Side-chain changes in a nanobody designed against DinB

The starting design was a 118-residue nanobody (VHH), modelled against a mostly helical surface of the damage-inducible protein DinB from Alphaproteobacteria. All structures and changes in binding described here were predicted by computation, and none was checked by experiment.

Target sequence, possibly one domain of the protein: MTDMTRMMTHYMAWANRVMMNSVAKLPEAEISKPRQALFGTIAHTFNHILVIEDIFRAHLEGRKHGYTARNTKASPPFAEVRERLGAMDLYYVDLAERLSVEELNETVHFEFVGGGAGAMTRQEILLHLVNHATYHRGFVSDMLFQIPFSADANDLTVFLRDAWPALKH

Starting nanobody: QVQLVQSGGGLVQAGGSLRLSCAASVRISSLYSIGWYRQAPGKQRELVADIFYGGYTDYADSGKGRFTISRDNAKNTVYLQMNRLKPEDTAVYYCHAILVRRGLREAWGQGTQVTVSS

The predicted pose of the binder on its target:
């Protein structure tokens, strides 16, 4: 169980970086182009992933954050989002490497952005972030298809084949 | 502690080539990332090229198409092949690695001077 959470957290960081590296090959105009999408643009969709990771980092650290909504009004430029999401994912990988089984099972209490009490274990928070990032990378894939453009393969099985074996143990 | 020992570098005429090497004290396949930064006089250190999980590479625009990063896992060594060098490539080049197992650690090589004459 501990190794599964560690593995999935590494997968999140790897998959985000693989897809963002592919996206960076596009002209900036394509990355920022308004589309028929939940968050409007490729850049904004990645920024939403970053915002949610940042919110839960604050919860894990027992501090307040400044977000009043989970969907921000605008997105920074993609280069800034890419840099910040990369740093945030490294934070989570480091955290997953350091947490004991006991710490993973400890409950974190927080308030949801829209109000209401939340209570989740650290493990549940990490797995939520992995699941959430994967969900939104799906929307990016669909926007890329419409250009058209294909990102490098970033499914979990590709990670397990190509990257994870060197990191086991 | 991760130790990085660099070799290569030197003086070359514009249009020439150099190959930098960086030997790591740990298995480079277990690193979060390993790559190269450079710093010209009066400028901030900037990424040149990087290898992360699974052998994926990332290149800064300034060297794209001219520089190739590669690794030899058996020798625990990463290489930067720099072709068609320009005077603006003149800088101190630093190997950089990130390890995340058992706590986040960064390591820097000692630096090597690359000078490209016109």

Residues are numbered sequentially along each chain, without an antibody numbering scheme. In the nanobody's CDR2, F52, Y53 and Y56 gathered around target W14, while D50 and D58 formed salt bridges with target R17 and R82, respectively. Y32 of CDR1 lay against target L90 and V93. CDR3 covered the target's L90, V93 and D94, and its R101 paired with target E97. Each step below was compared with the parent, meaning the best design up to that point.

The first step was F to W at position 52, where the phenylalanine rested on target W14, R17 and V18. The variant ranked better and became the parent. Tryptophan kept the same partners, and its larger ring probably covered this patch more fully. Nearby, binder D58 traded its salt bridge with target R82 for a hydrogen bond to N21.

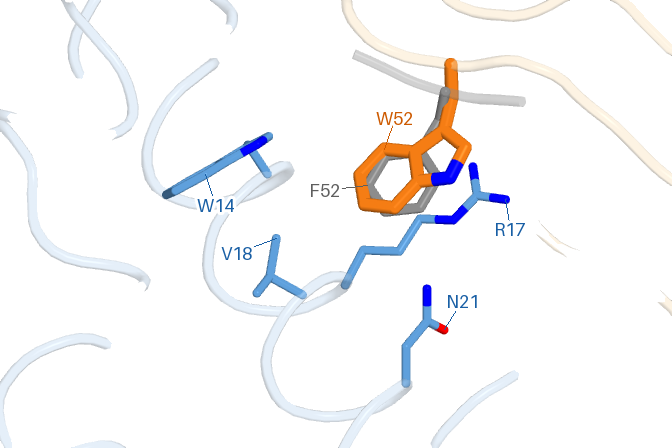
F to W at position 52 beside target W14, R17, V18 and N21, with the old side chain gray, the new one orange and target residues blue. Each close-up shows one of several predicted models, with close polar atoms joined by dashes; the text goes by what most predictions agree on, which may be fewer bonds.

Next came Y to M at position 53. The tyrosine hydrogen-bonded to target H10, including its backbone, and lay among W14, F159, A163 and L167. The design ranked about the same, so the parent stayed. Methionine gave up the bonds to H10 but touched A13, W14 and L167 and made a backbone hydrogen bond with W14. A long, flexible, nonpolar chain apparently could compensate for the lost ring.

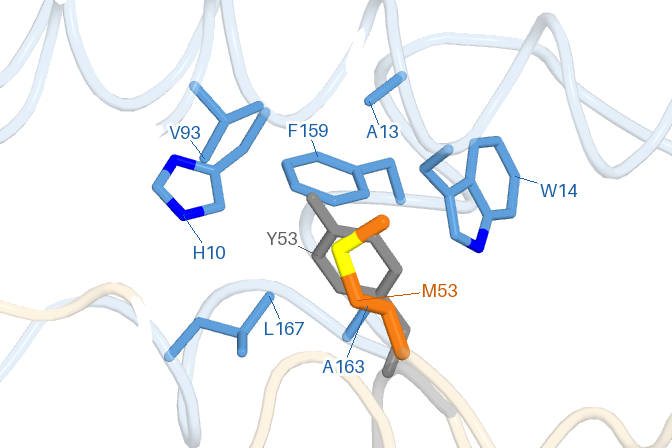
Y to M at position 53, with target H10, A13, W14, F159 and L167.

In CDR1, L to Q at position 31 replaced a leucine that only grazed target L167. This ranked far worse. Glutamine found no lasting partner, while binder W52 lost target W14 and V18, and binder Y53 lost a hydrogen bond to H10. The leucine's own contact hardly explains so large an effect; it may have supported the arrangement of the loops.

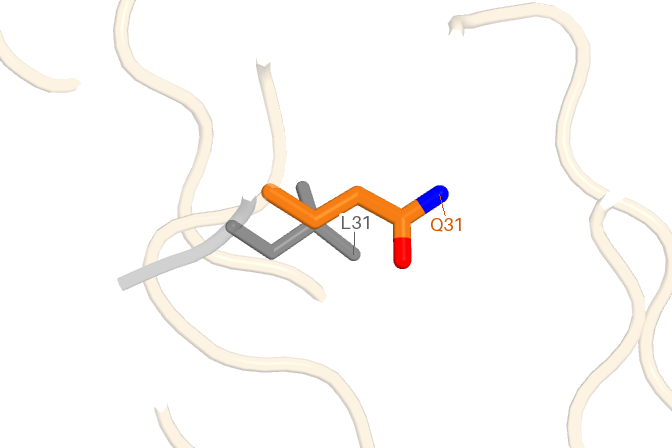
L to Q at position 31, with no target residue near enough to be drawn.

The mutation G to I at position 54 put a branched side chain where glycine had just brushed target A166. The result ranked far worse than the parent. Isoleucine reached target W14 and A163, but the nanobody shifted on the target, separating binder W52 from V18 and binder Y32 from V93. There was probably too little room for isoleucine in the original pose, or the loop needed glycine's backbone freedom.

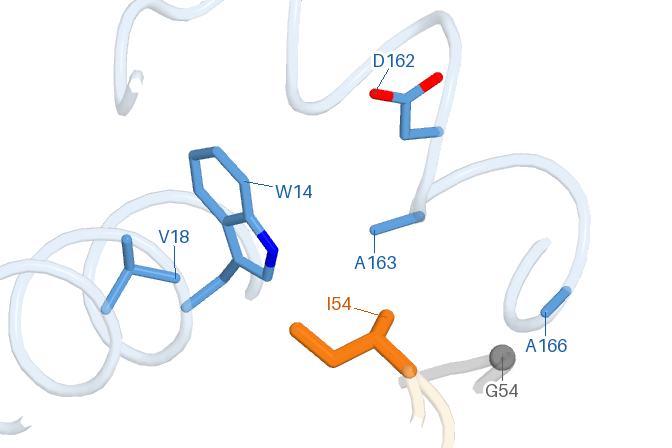
G to I at position 54, near target W14, A163 and A166.

Y to H at position 53 exchanged the tyrosine that spanned target H10, W14, F159, A163 and L167 for a smaller ring. It ranked far worse. Histidine still met W14, A163 and L167, but not H10 or F159. Methionine had lost those partners too without a penalty, so the likelier problem was a shorter, more polar side chain in largely hydrophobic surroundings.

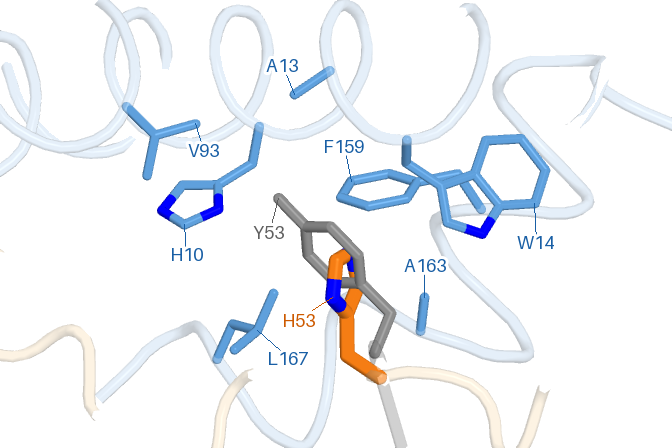
Y to H at position 53, among target H10, W14, F159, A163 and L167.

With Y to V at position 53, the same tyrosine, bonded to target H10 and seated against W14, gave way to a small nonpolar residue. This variant also ranked far worse. Valine touched only A163 and L167, and binder D58 lost its links to target R17 and N21. Taken together, the substitutions suggested that this site needed reach as well as hydrophobic character.

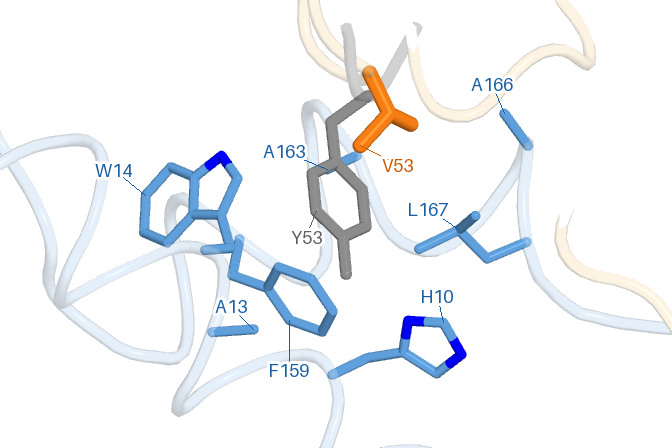
Y to V at position 53, with target H10, W14, A163 and L167.

In CDR3, G to K at position 103 altered a glycine in faint contact with target D94, E97 and R98. The design ranked worse. Lysine formed no salt bridge with either acid and instead lay against R98, while binder Y32 and I98 lost their contacts with target V93 and L90, respectively. Placing one positive charge beside another may have been unfavorable, as may removing a glycine from the loop.

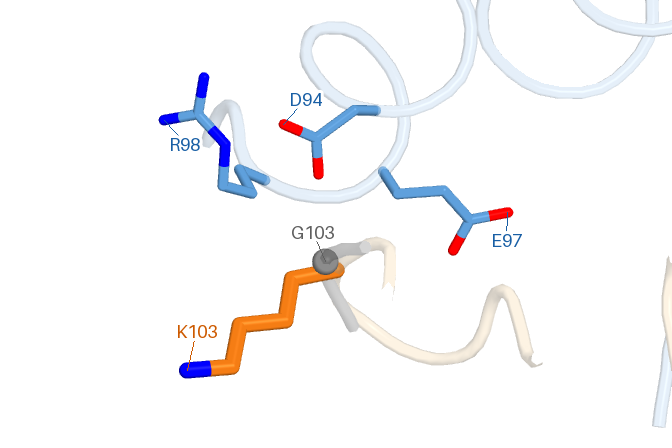
G to K at position 103, facing target D94, E97 and R98.

The following step was L to Y at position 104. The leucine leaned on target L90 and D94, and its backbone hydrogen-bonded to D94. Tyrosine ranked worse. It preserved the interactions with D94 but lost L90, as did binder I98. The compact aliphatic side chain probably fitted against the target's leucine better than a long, flat ring could.

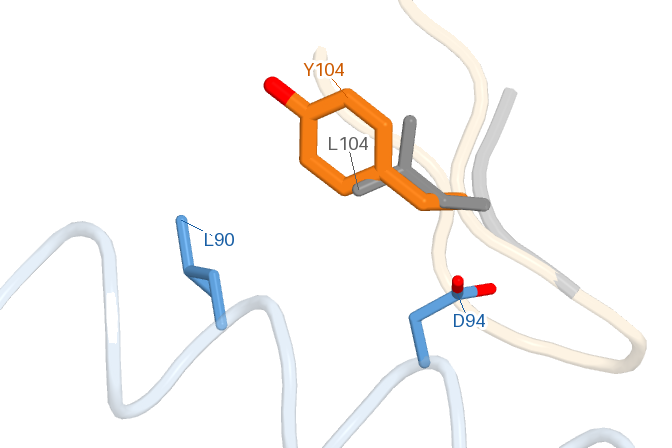
L to Y at position 104, beside target L90 and D94.

Back in CDR2, Y to P at position 56 removed a ring that rested on target W14. The outcome was a design that ranked far worse. Proline only skimmed W14 and V18, binder W52 lost V18, and binder D58 lost its hydrogen bond to N21. Both the missing aromatic surface and proline's constraint on the backbone could have contributed, and this mutation could not separate them.

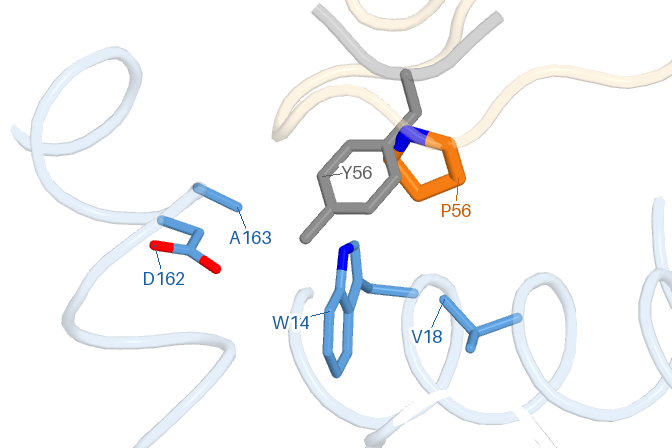
Y to P at position 56, near target W14 and V18.

R to G at position 102 removed the side chain of a residue whose contact was a backbone hydrogen bond to target E97. The variant ranked better and was carried forward, together with W52. Glycine kept that bond, while binder R101 came against target R6 and lost its hydrogen bond to the backbone of H169. These contacts do not clearly explain the gain, though glycine may have let the loop settle more comfortably.

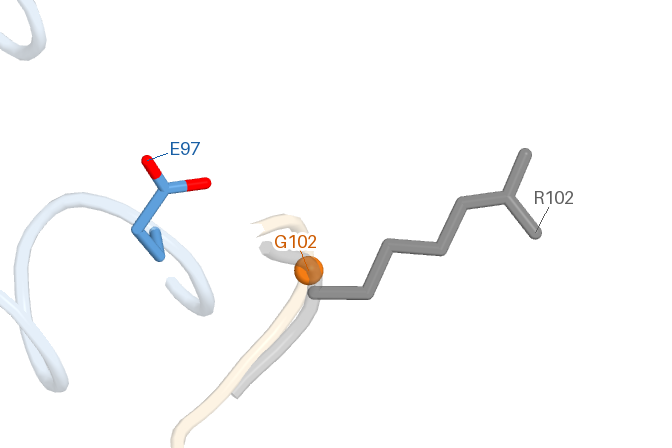
R to G at position 102, next to target E97.

On this parent, Y to R at position 32 replaced a tyrosine lying on target L90 and V93. It ranked far worse. The complex could not be modelled with confidence, so no new contacts could be assigned. A charged group plausibly suited this hydrophobic patch poorly, particularly with the target's positive R17 nearby.

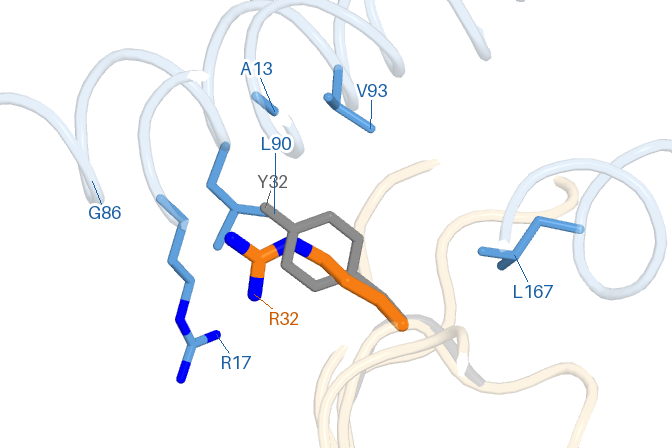
Y to R at position 32, with the variant laid onto the parent's pose near target R17, L90 and V93.

Then came G to R at position 55, where the glycine had no consistent contact with the target. This ranked better and became the parent, retaining W52 and G102. Arginine lay along target D162 and formed a salt bridge with it. Some contacts shifted elsewhere, with binder Y32 leaving target V93 for L167, but the new charge pair was the most likely source of the gain.

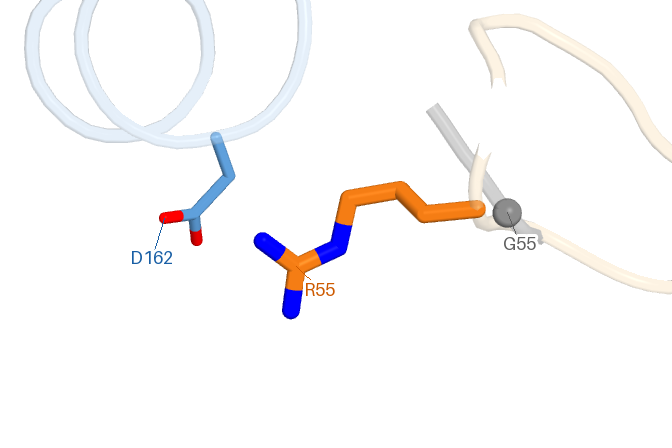
G to R at position 55, beside target D162.

W to Q at position 52 took away the ring that covered target W14, R17 and V18. Against the new parent, it ranked far worse. Glutamine kept R17 and hydrogen-bonded to N21, but lost W14 and V18, and the salt bridge from binder D50 to target R17 disappeared. The order of tryptophan, phenylalanine and glutamine suggested that broad aromatic coverage mattered more here than an added hydrogen bond.

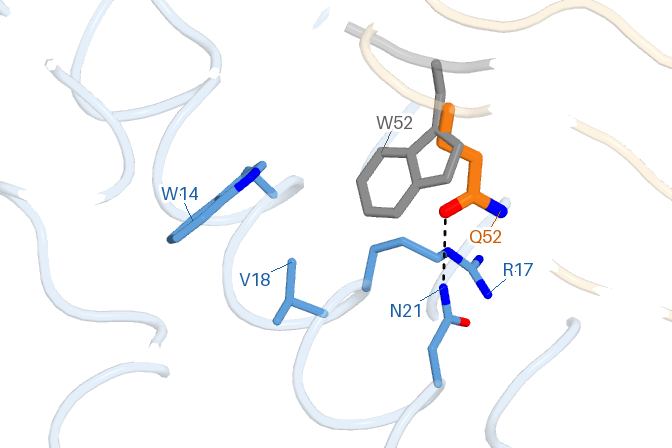
W to Q at position 52, with target W14, R17, V18 and N21.

Another step made the mutation Y to E at position 32, whose tyrosine now touched target H10, L90 and L167. Glutamate ranked worse. It made only glancing contact with the two leucines and formed no salt bridge with R17. Since both charges had fared worse than tyrosine, the lost packing of an uncharged ring was the likely common cause.

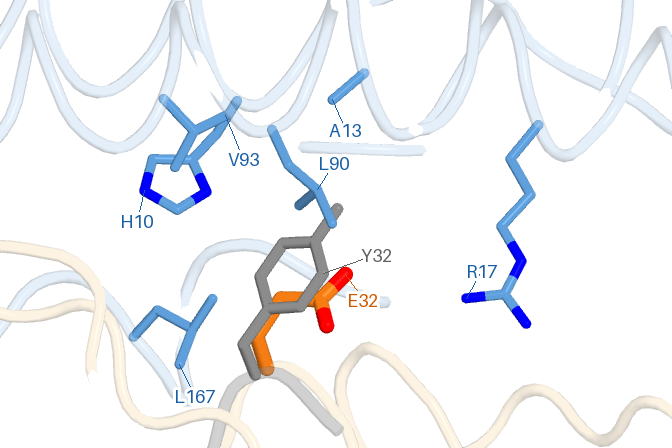
Y to E at position 32, among target H10, R17, L90 and L167.

R to Y at position 55 replaced the arginine paired with target D162. The variant ranked worse, and arginine was kept. Tyrosine touched D162 and A163 and hydrogen-bonded to W14, but the salt bridge was gone. Binder W52 also lost target W14 and V18, and binder D50 lost R17. The ring probably gave up a useful charge pair and disturbed its neighbors as well.

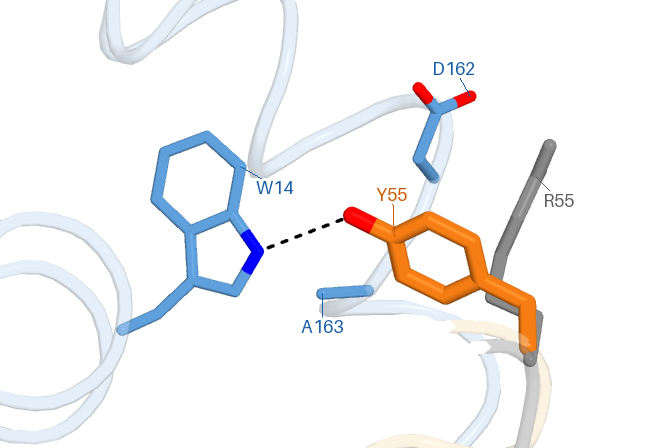
R to Y at position 55, near target W14, D162 and A163.

The best design overall therefore carried F to W at position 52, G to R at position 55 and R to G at position 102. It ranked far better than the start, and its interface was predicted with confidence.

Final nanobody: QVQLVQSGGGLVQAGGSLRLSCAASVRISSLYSIGWYRQAPGKQRELVADIWYGRYTDYADSGKGRFTISRDNAKNTVYLQMNRLKPEDTAVYYCHAILVRGGLREAWGQGTQVTVSS

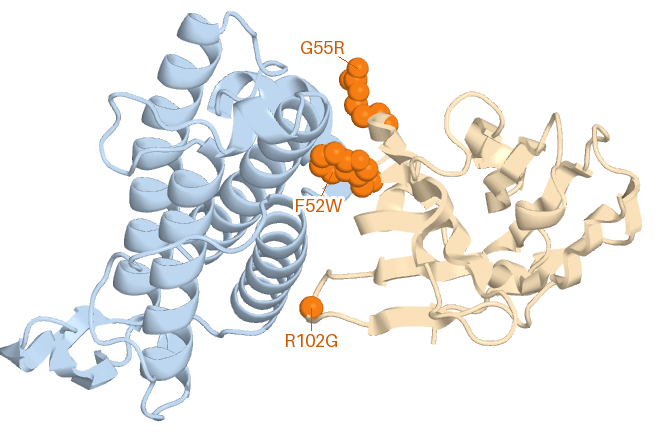
The final complex, with the target pale blue, the nanobody pale orange and the side chains that differ from the start shown as orange spheres.

For this target, the predictions favored a hydrophobic center around its W14 with well-placed charges alongside. In the binder, that meant a large aromatic at position 52 over target W14, R17 and V18, tyrosine or methionine at 53 reaching W14 and L167, and tyrosine at 56. Arginine at 55 complemented target D162. Binder D50 and D58 paired with target R17 in the final model, although neither was tested by mutation. Toward target L90, the predictions favored tyrosine at 32 and leucine at 104, with backbone hydrogen bonds from binder positions 102 and 104 to target E97 and D94. Glycine was preferred at 54, 102 and 103, and leucine at 31 despite its slight contact.

The changes predicted to weaken binding, and so to avoid, were a charge at 32, glutamine at 31 or 52, short side chains at 53, isoleucine at 54, proline at 56, lysine at 103, and tyrosine in place of R55 or L104. New contacts were generally not enough when they came at the expense of the existing packing around target W14 and L90.